# Minibinder mutations at a helical surface of the tautomerase PptA

The site on phenylpyruvate tautomerase PptA, a member of the 4-oxalocrotonate tautomerase family from Actinomycetota, posed a problem of mixed chemistry. Its largely helical surface placed small nonpolar alanines and valines beside arginines and acidic residues, so a binder had to accommodate both groups that shed water readily and groups that do not.

Target sequence: MPKTLVEVRRSYAADSARQILDAVHEALVAAFRIPREDRGVRLIAHAPERFDPPDGLAPPESYTLVTIDCFAGRSLDAKRRLYAEIAVRLAVAGIPRGHVSVILREIPLENWGTTAGVPAADADLGFAVEV

Starting minibinder, 66 residues: MKTYTEEELYEKYVDEFLEDFRENRNPDKDEHGLLIYRDGYVLVFYADVNEDGTIEIELDWYRDEQ

Predicted complex (target, then binder):
Amino acid sequence: MPKTLVEVRRSYAADSARQILDAVHEALVAAFRIPREDRGVRLIAHAPERFDPPDGLAPPESYTLVTIDCFAGRSLDAKRRLYAEIAVRLAVAGIPRGHVSVILREIPLENWGTTAGVPAADADLGFAVEV
Amino acid sequence: MKTYTEEELYEKYVDEFLEDFRENRNPDKDEHGLLIYRDGYVLVFYADVNEDGTIEIELDWYRDEQ
């Protein structure tokens, strides 16, 4: 189950924030072939003075950092699909592709605590994460 | 296995991208994109809309060895 944090440098209206989170979730569905109901996205808006953009962005207000925690084991091809899907879908949502950064963090199952306090290693018996 | 140059991929698939651009872009935004999975490639098209209404198209691509 991926858990995703989207960090932005501006407030967005509720509809725009939803569109951004939908774009990232749908990218995960398309690239990692997760069940569509496995939605774990959240957005944090920072004051601009508390979140530095990369140099050279114009305008810097739309800089968007996507950090994804996921189970280990996806292929490089799946990751390439994910990065491209995120960039394209966020462009459609109004965030230029040059304003998007993605960090993917692969987490061993024993390091993933589920709801109810059980490690993912104990709860899922060999559902391989292959694409 | 057949391989294609970037120019060949562009020529084969740009019209599919342009149809998607016409049908699905947000007219309030200057950028649109589409991924096309074809012929063992992932094709990443972007359009940037200039102030005069002309469109600049980019294609980035890689092999999809899934």

The binder met this surface with three strands and nearby loops. Each mutant was built on the best design so far, the incumbent, and compared with it. All structures and outcomes came from computational prediction, and none was measured experimentally.

## Q66W

The Q66W mutant was predicted to bind far worse than the starting design. Q66, the binder's last residue, had only grazed target R81, yet with tryptophan there the binder could not be placed reliably. So slight a contact did not explain so large a loss.

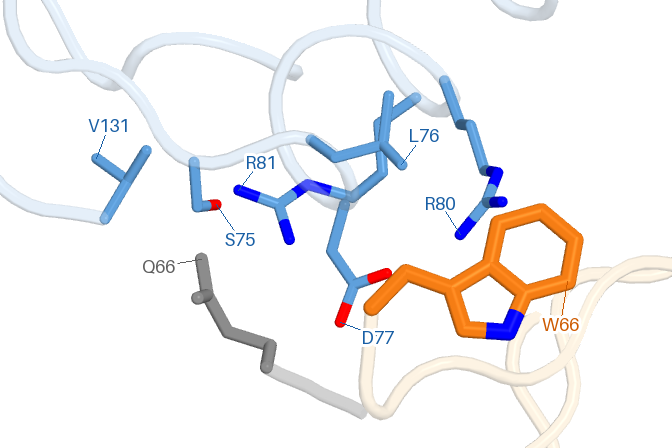
Q66W overlaid on the incumbent's pose near target D77, R80 and R81, with the old side chain gray, the new one orange and target residues blue. These views use one predicted model apiece and draw its polar contacts as dashes; a bond that most other predictions lack is treated as absent in the text.

## E31D

Predicted binding was much weaker with E31D. In the first strand, E31 had rested against target A91, P96 and R97, forming a salt bridge with R97 and a hydrogen bond to its backbone. The mutant gave no dependable complex. Aspartate keeps the charge but is one methylene shorter, which suggested that reach mattered here.

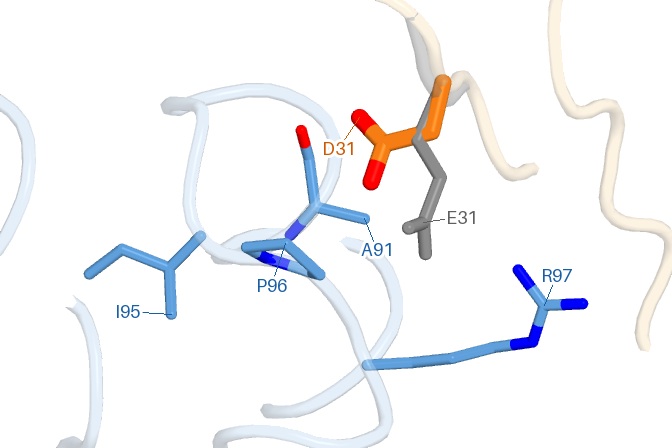
E31D overlaid on the incumbent's pose, with target A91, P96 and R97.

## Q66M

The calculation strongly disfavored Q66M. Glutamine's marginal contact with target R81 gave way to an uncertain binding mode. Flexible methionine thus fared like bulky tryptophan, possibly reflecting a preference for a polar terminus, although the contacts did not establish this.

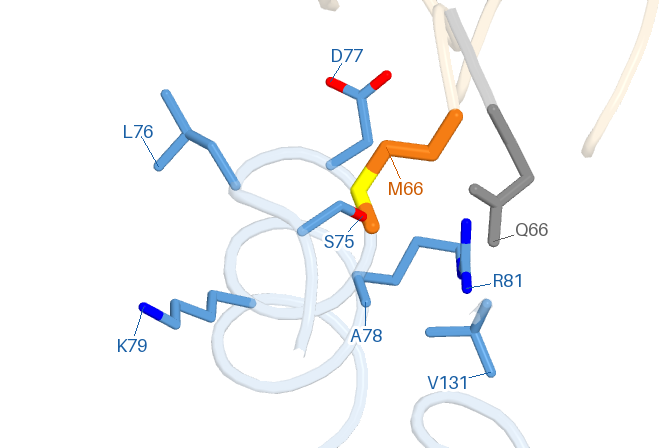
Q66M overlaid on the incumbent's pose near target L76, D77 and R81.

## D48T

D48T, in the second strand, was expected to reduce affinity sharply. D48 had formed a salt bridge with target R97, as had binder E31 and E58, and the mutant's placement was unreliable. Neutral threonine cannot make that ion pair, and the remaining carboxylates apparently did not compensate.

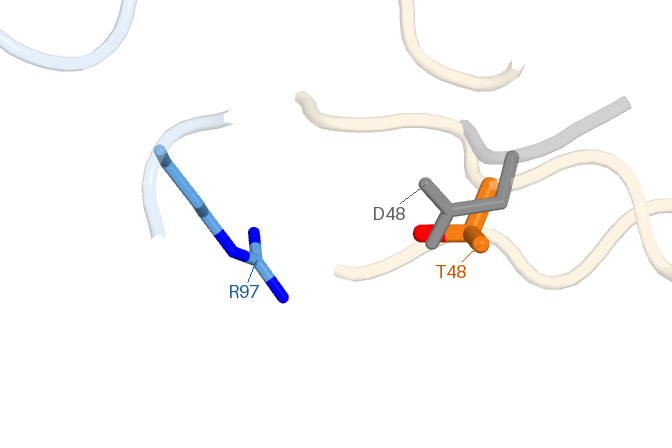
D48T beside target R97.

## K29Q+D64K

The double mutant K29Q+D64K was predicted to bind worse. Both positions lay in loops, where K29 had leaned on target G94 and D64 had formed a salt bridge with target R81. No trustworthy contacts could be assigned afterward. Reversing the charge beside an arginine was a plausible cause, but the two mutations were not separated.

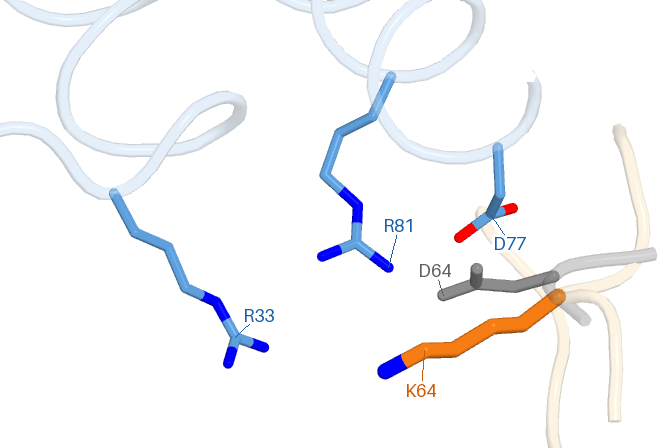
D64K with target R33, D77 and R81.

## E31N+Y62P

E31N+Y62P was computed to be highly unfavorable, and it left the complex poorly defined. Asparagine removed the charge that E31 had offered target R97. In the third strand, proline replaced a tyrosine that had lain against target R80 and hydrogen-bonded to the backbone of R80 and R81. Proline also tends to disrupt strands, so either mutation could have been responsible.

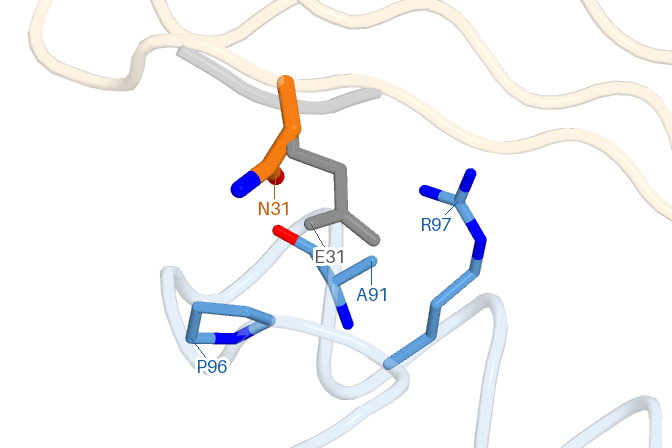
E31N overlaid on the incumbent's pose, with target A91, P96 and R97.

## D64A

On its own, D64A made predicted binding far weaker. Alanine could not retain the salt bridge to target R81, and the binder's position became uncertain. Because no positive charge was introduced, the result suggested that the carboxylate itself was valuable. The starting design remained the incumbent.

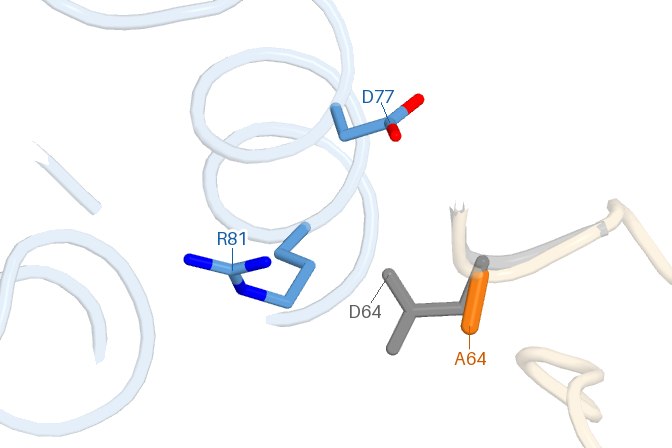
D64A overlaid on the incumbent's pose beside target D77 and R81.

## L35V

The L35V mutant was predicted to bind far better and became the incumbent. In the first strand, valine touched the same target residues as leucine had: A84, E85 and V88. Nearby, binder Y37 gained a packing contact with target E85. The shorter side chain may have let the strand settle against the helix, and β-branched residues generally suit strands, but the small contact change did not fully explain the size of the gain.

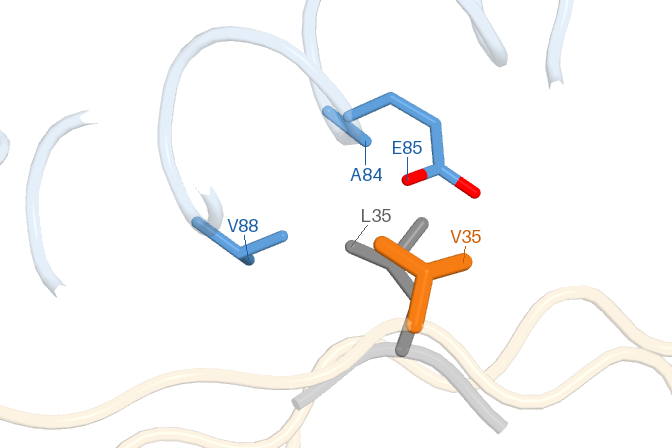
L35V facing target A84, E85 and V88.

## Y46F

Y46F was expected to enhance affinity and was carried forward with L35V. The second-strand ring kept its contacts with target V88 and R97 and added one with A87. Removing the hydroxyl probably suited this largely nonpolar patch, since burying a polar group without a partner is costly.

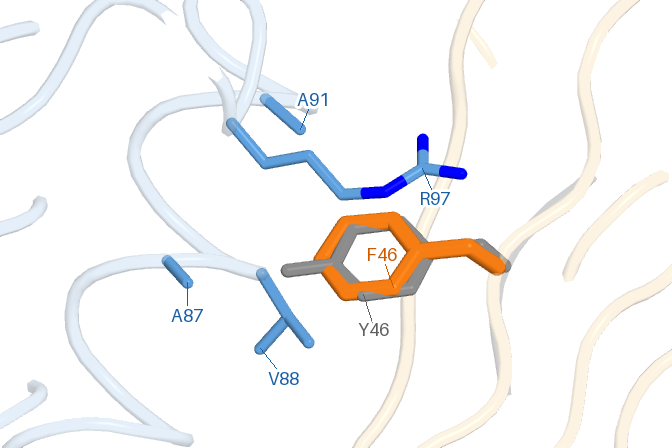
Y46F among target A87, V88, A91 and R97.

## G33Y+D64R

The calculation heavily disfavored G33Y+D64R, which yielded no credible binding arrangement. G33, in the first strand, had brushed target V88 and V92. In this incumbent, D64 paired with target R81 while lying against the like-charged D77. Tyrosine may have crowded the helix, and arginine may have been repelled by R81, in keeping with the earlier losses involving D64.

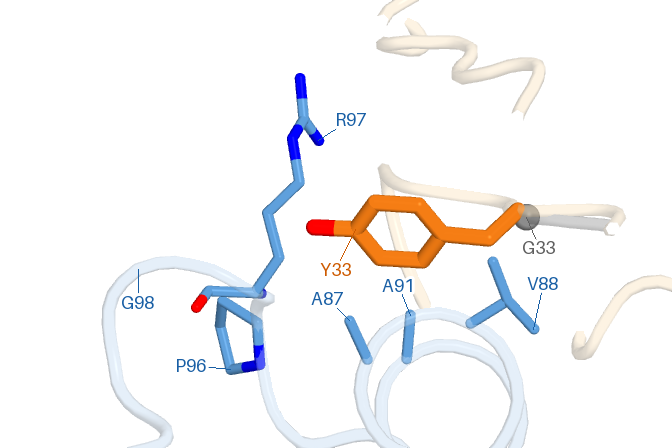
G33Y overlaid on the incumbent's pose near target V88, A91 and R97.

## N50K

Predicted binding was essentially unchanged by N50K, which was not retained. Neither asparagine nor lysine made a persistent target contact from this second-strand position, so the added charge probably lay outside the interface.

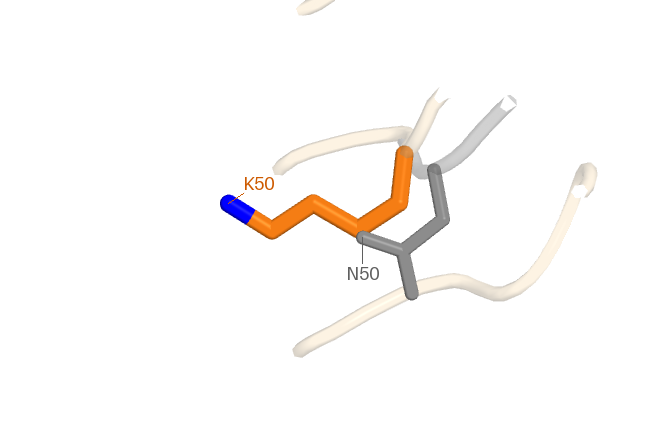
N50K, with no target residue close enough to be drawn.

## Y62F

With Y62F, predicted binding was stronger, and the mutant became the incumbent. Tyrosine had contacted target R80 and hydrogen-bonded to its backbone. Phenylalanine gave up that bond and lay against both R80 and R81, while binder D64 lost its packing contact with target D77. Ring contact with the arginines apparently mattered more than the hydroxyl, and easing the approach of two acidic residues may also have helped.

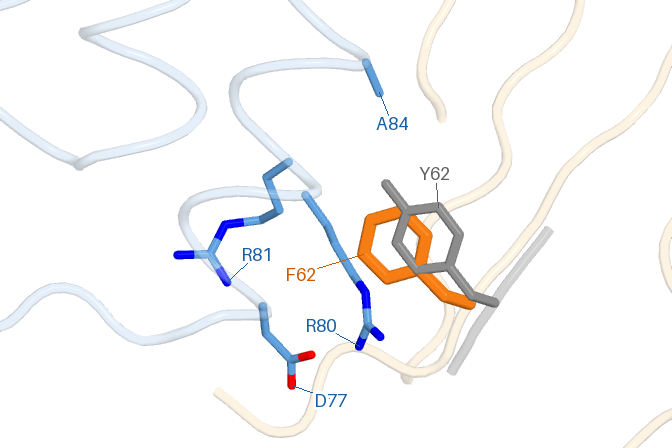
Y62F with target D77, R80, R81 and A84.

## D48Y+R63E

D48Y+R63E was computed to be unfavorable. Y48 made a hydrogen bond to target R97 in place of the salt bridge, while third-strand position 63 only skimmed target D77 before and after. Binder E31 lost its salt bridge to R97 and its packing against A91 and R97. In exchange, binder D60 paired with R97 and binder F46 reached A91. This reorganization around the arginine seemed a poor trade, although a contribution from R63E could not be excluded.

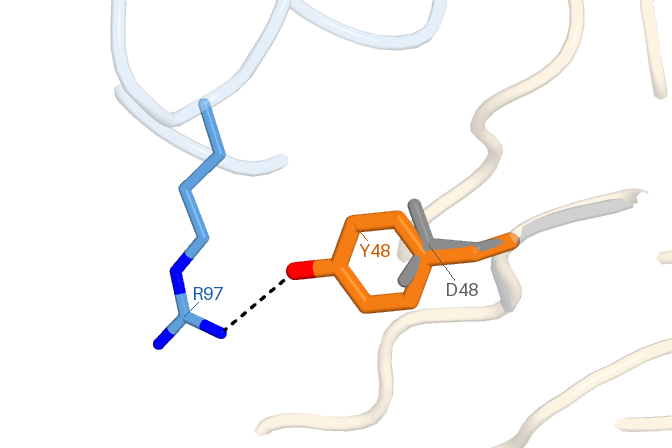
D48Y beside target R97.

## E65H

The E65H mutant was predicted to bind about as well as the incumbent and was set aside. The loop glutamate had made only glancing contact with target D77, whereas the mutant formed a backbone hydrogen bond to it. Neither that bond nor the removal of a negative charge near D77 brought an evident benefit.

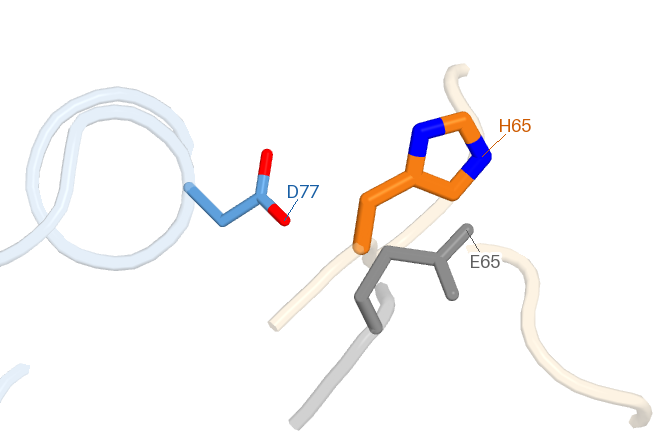
E65H beside target D77.

## K29F+H32Y

K29F+H32Y was favored by the calculation, and both mutations were kept. In the loop, F29 preserved lysine's contact with target G94 and extended it to A93. In the first strand, Y32 settled against target V92, which histidine had scarcely reached. The rings plausibly covered more nonpolar surface at the end of the helix, but neither could be credited alone.

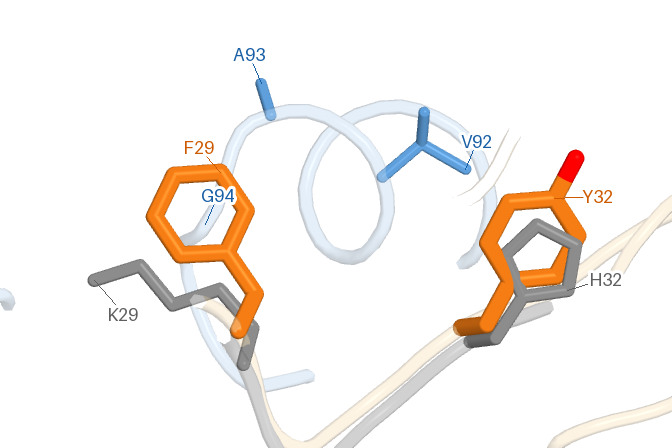
K29F+H32Y with target V92, A93 and G94.

## F45P

F45P was expected to reduce affinity greatly. F45 had touched target V88 only lightly, yet the mutant could not be positioned with any certainty. Proline lacks the backbone amide hydrogen used in strand pairing, so it may have distorted the second strand, which also carried F46 and D48.

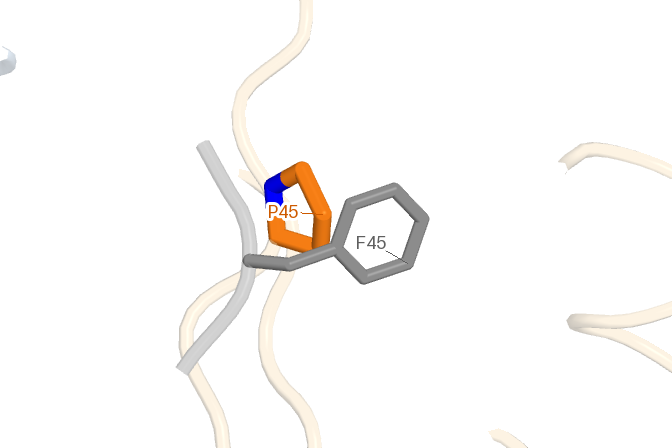
F45P overlaid on the incumbent's pose, with no target residue near enough to be drawn.

## I55Y

I55Y was computed to be roughly neutral and was not adopted. This third-strand position had no lasting contact with the target as either isoleucine or tyrosine, which probably accounted for its tolerance of a larger side chain.

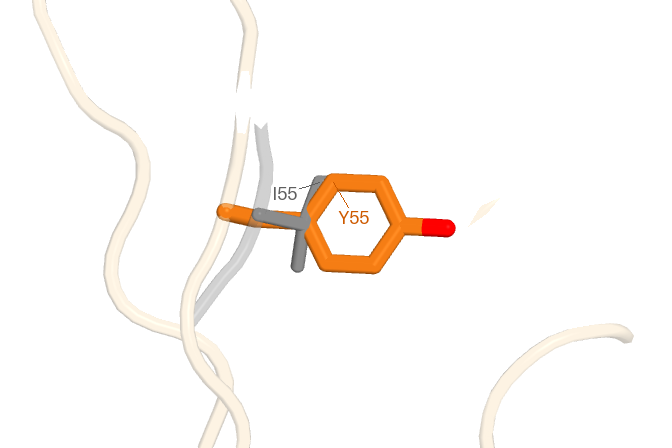
I55Y, with no target residue within drawing range.

## K29F+H32Y+L35V+Y46F+Y62F

The best design combined K29F+H32Y+L35V+Y46F+Y62F. It was predicted to bind far better than the start, and its interface was modelled with confidence.

Final sequence: MKTYTEEELYEKYVDEFLEDFRENRNPDFDEYGLVIYRDGYVLVFFADVNEDGTIEIELDWFRDEQ

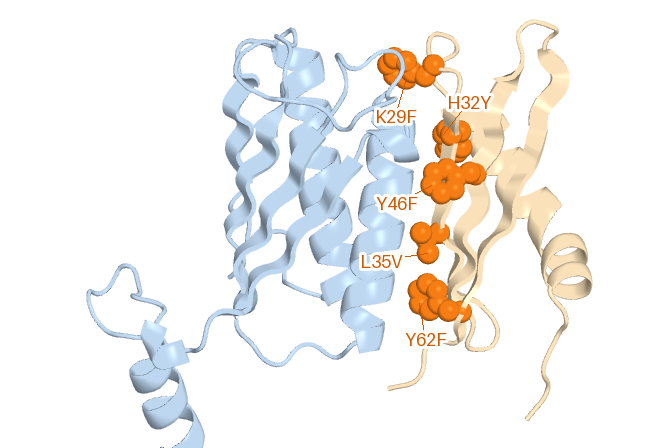
The whole final complex, with the target pale blue, the binder pale orange and the side chains that differ from the start as orange spheres.

Overall, the predictions favored nonpolar coverage of the helix combined with acidic partners for the target's arginines. In the final model, binder E31, D48 and E58 formed salt bridges with target R97, and binder D64 with target R33 and R81. Single mutants supported a full-length glutamate at 31 and aspartates at 48 and 64. Binder E58 was never varied, nor was Y37, which contacted target R81 and hydrogen-bonded to E85.

Along the helix, the preferred binder residues were a compact valine at 35 against target A84, E85 and V88, and phenylalanine over tyrosine at both 46, near target A87 and V88, and 62, against target R80. Aromatic residues at 29 and 32 were favored as a pair over target V92 to G94. The predictions argued against shortening E31, removing the tested salt bridges, and placing a large hydrophobic residue at 66. They also disfavored mutants carrying proline in a strand or, on less direct evidence, a bulky replacement for binder G33.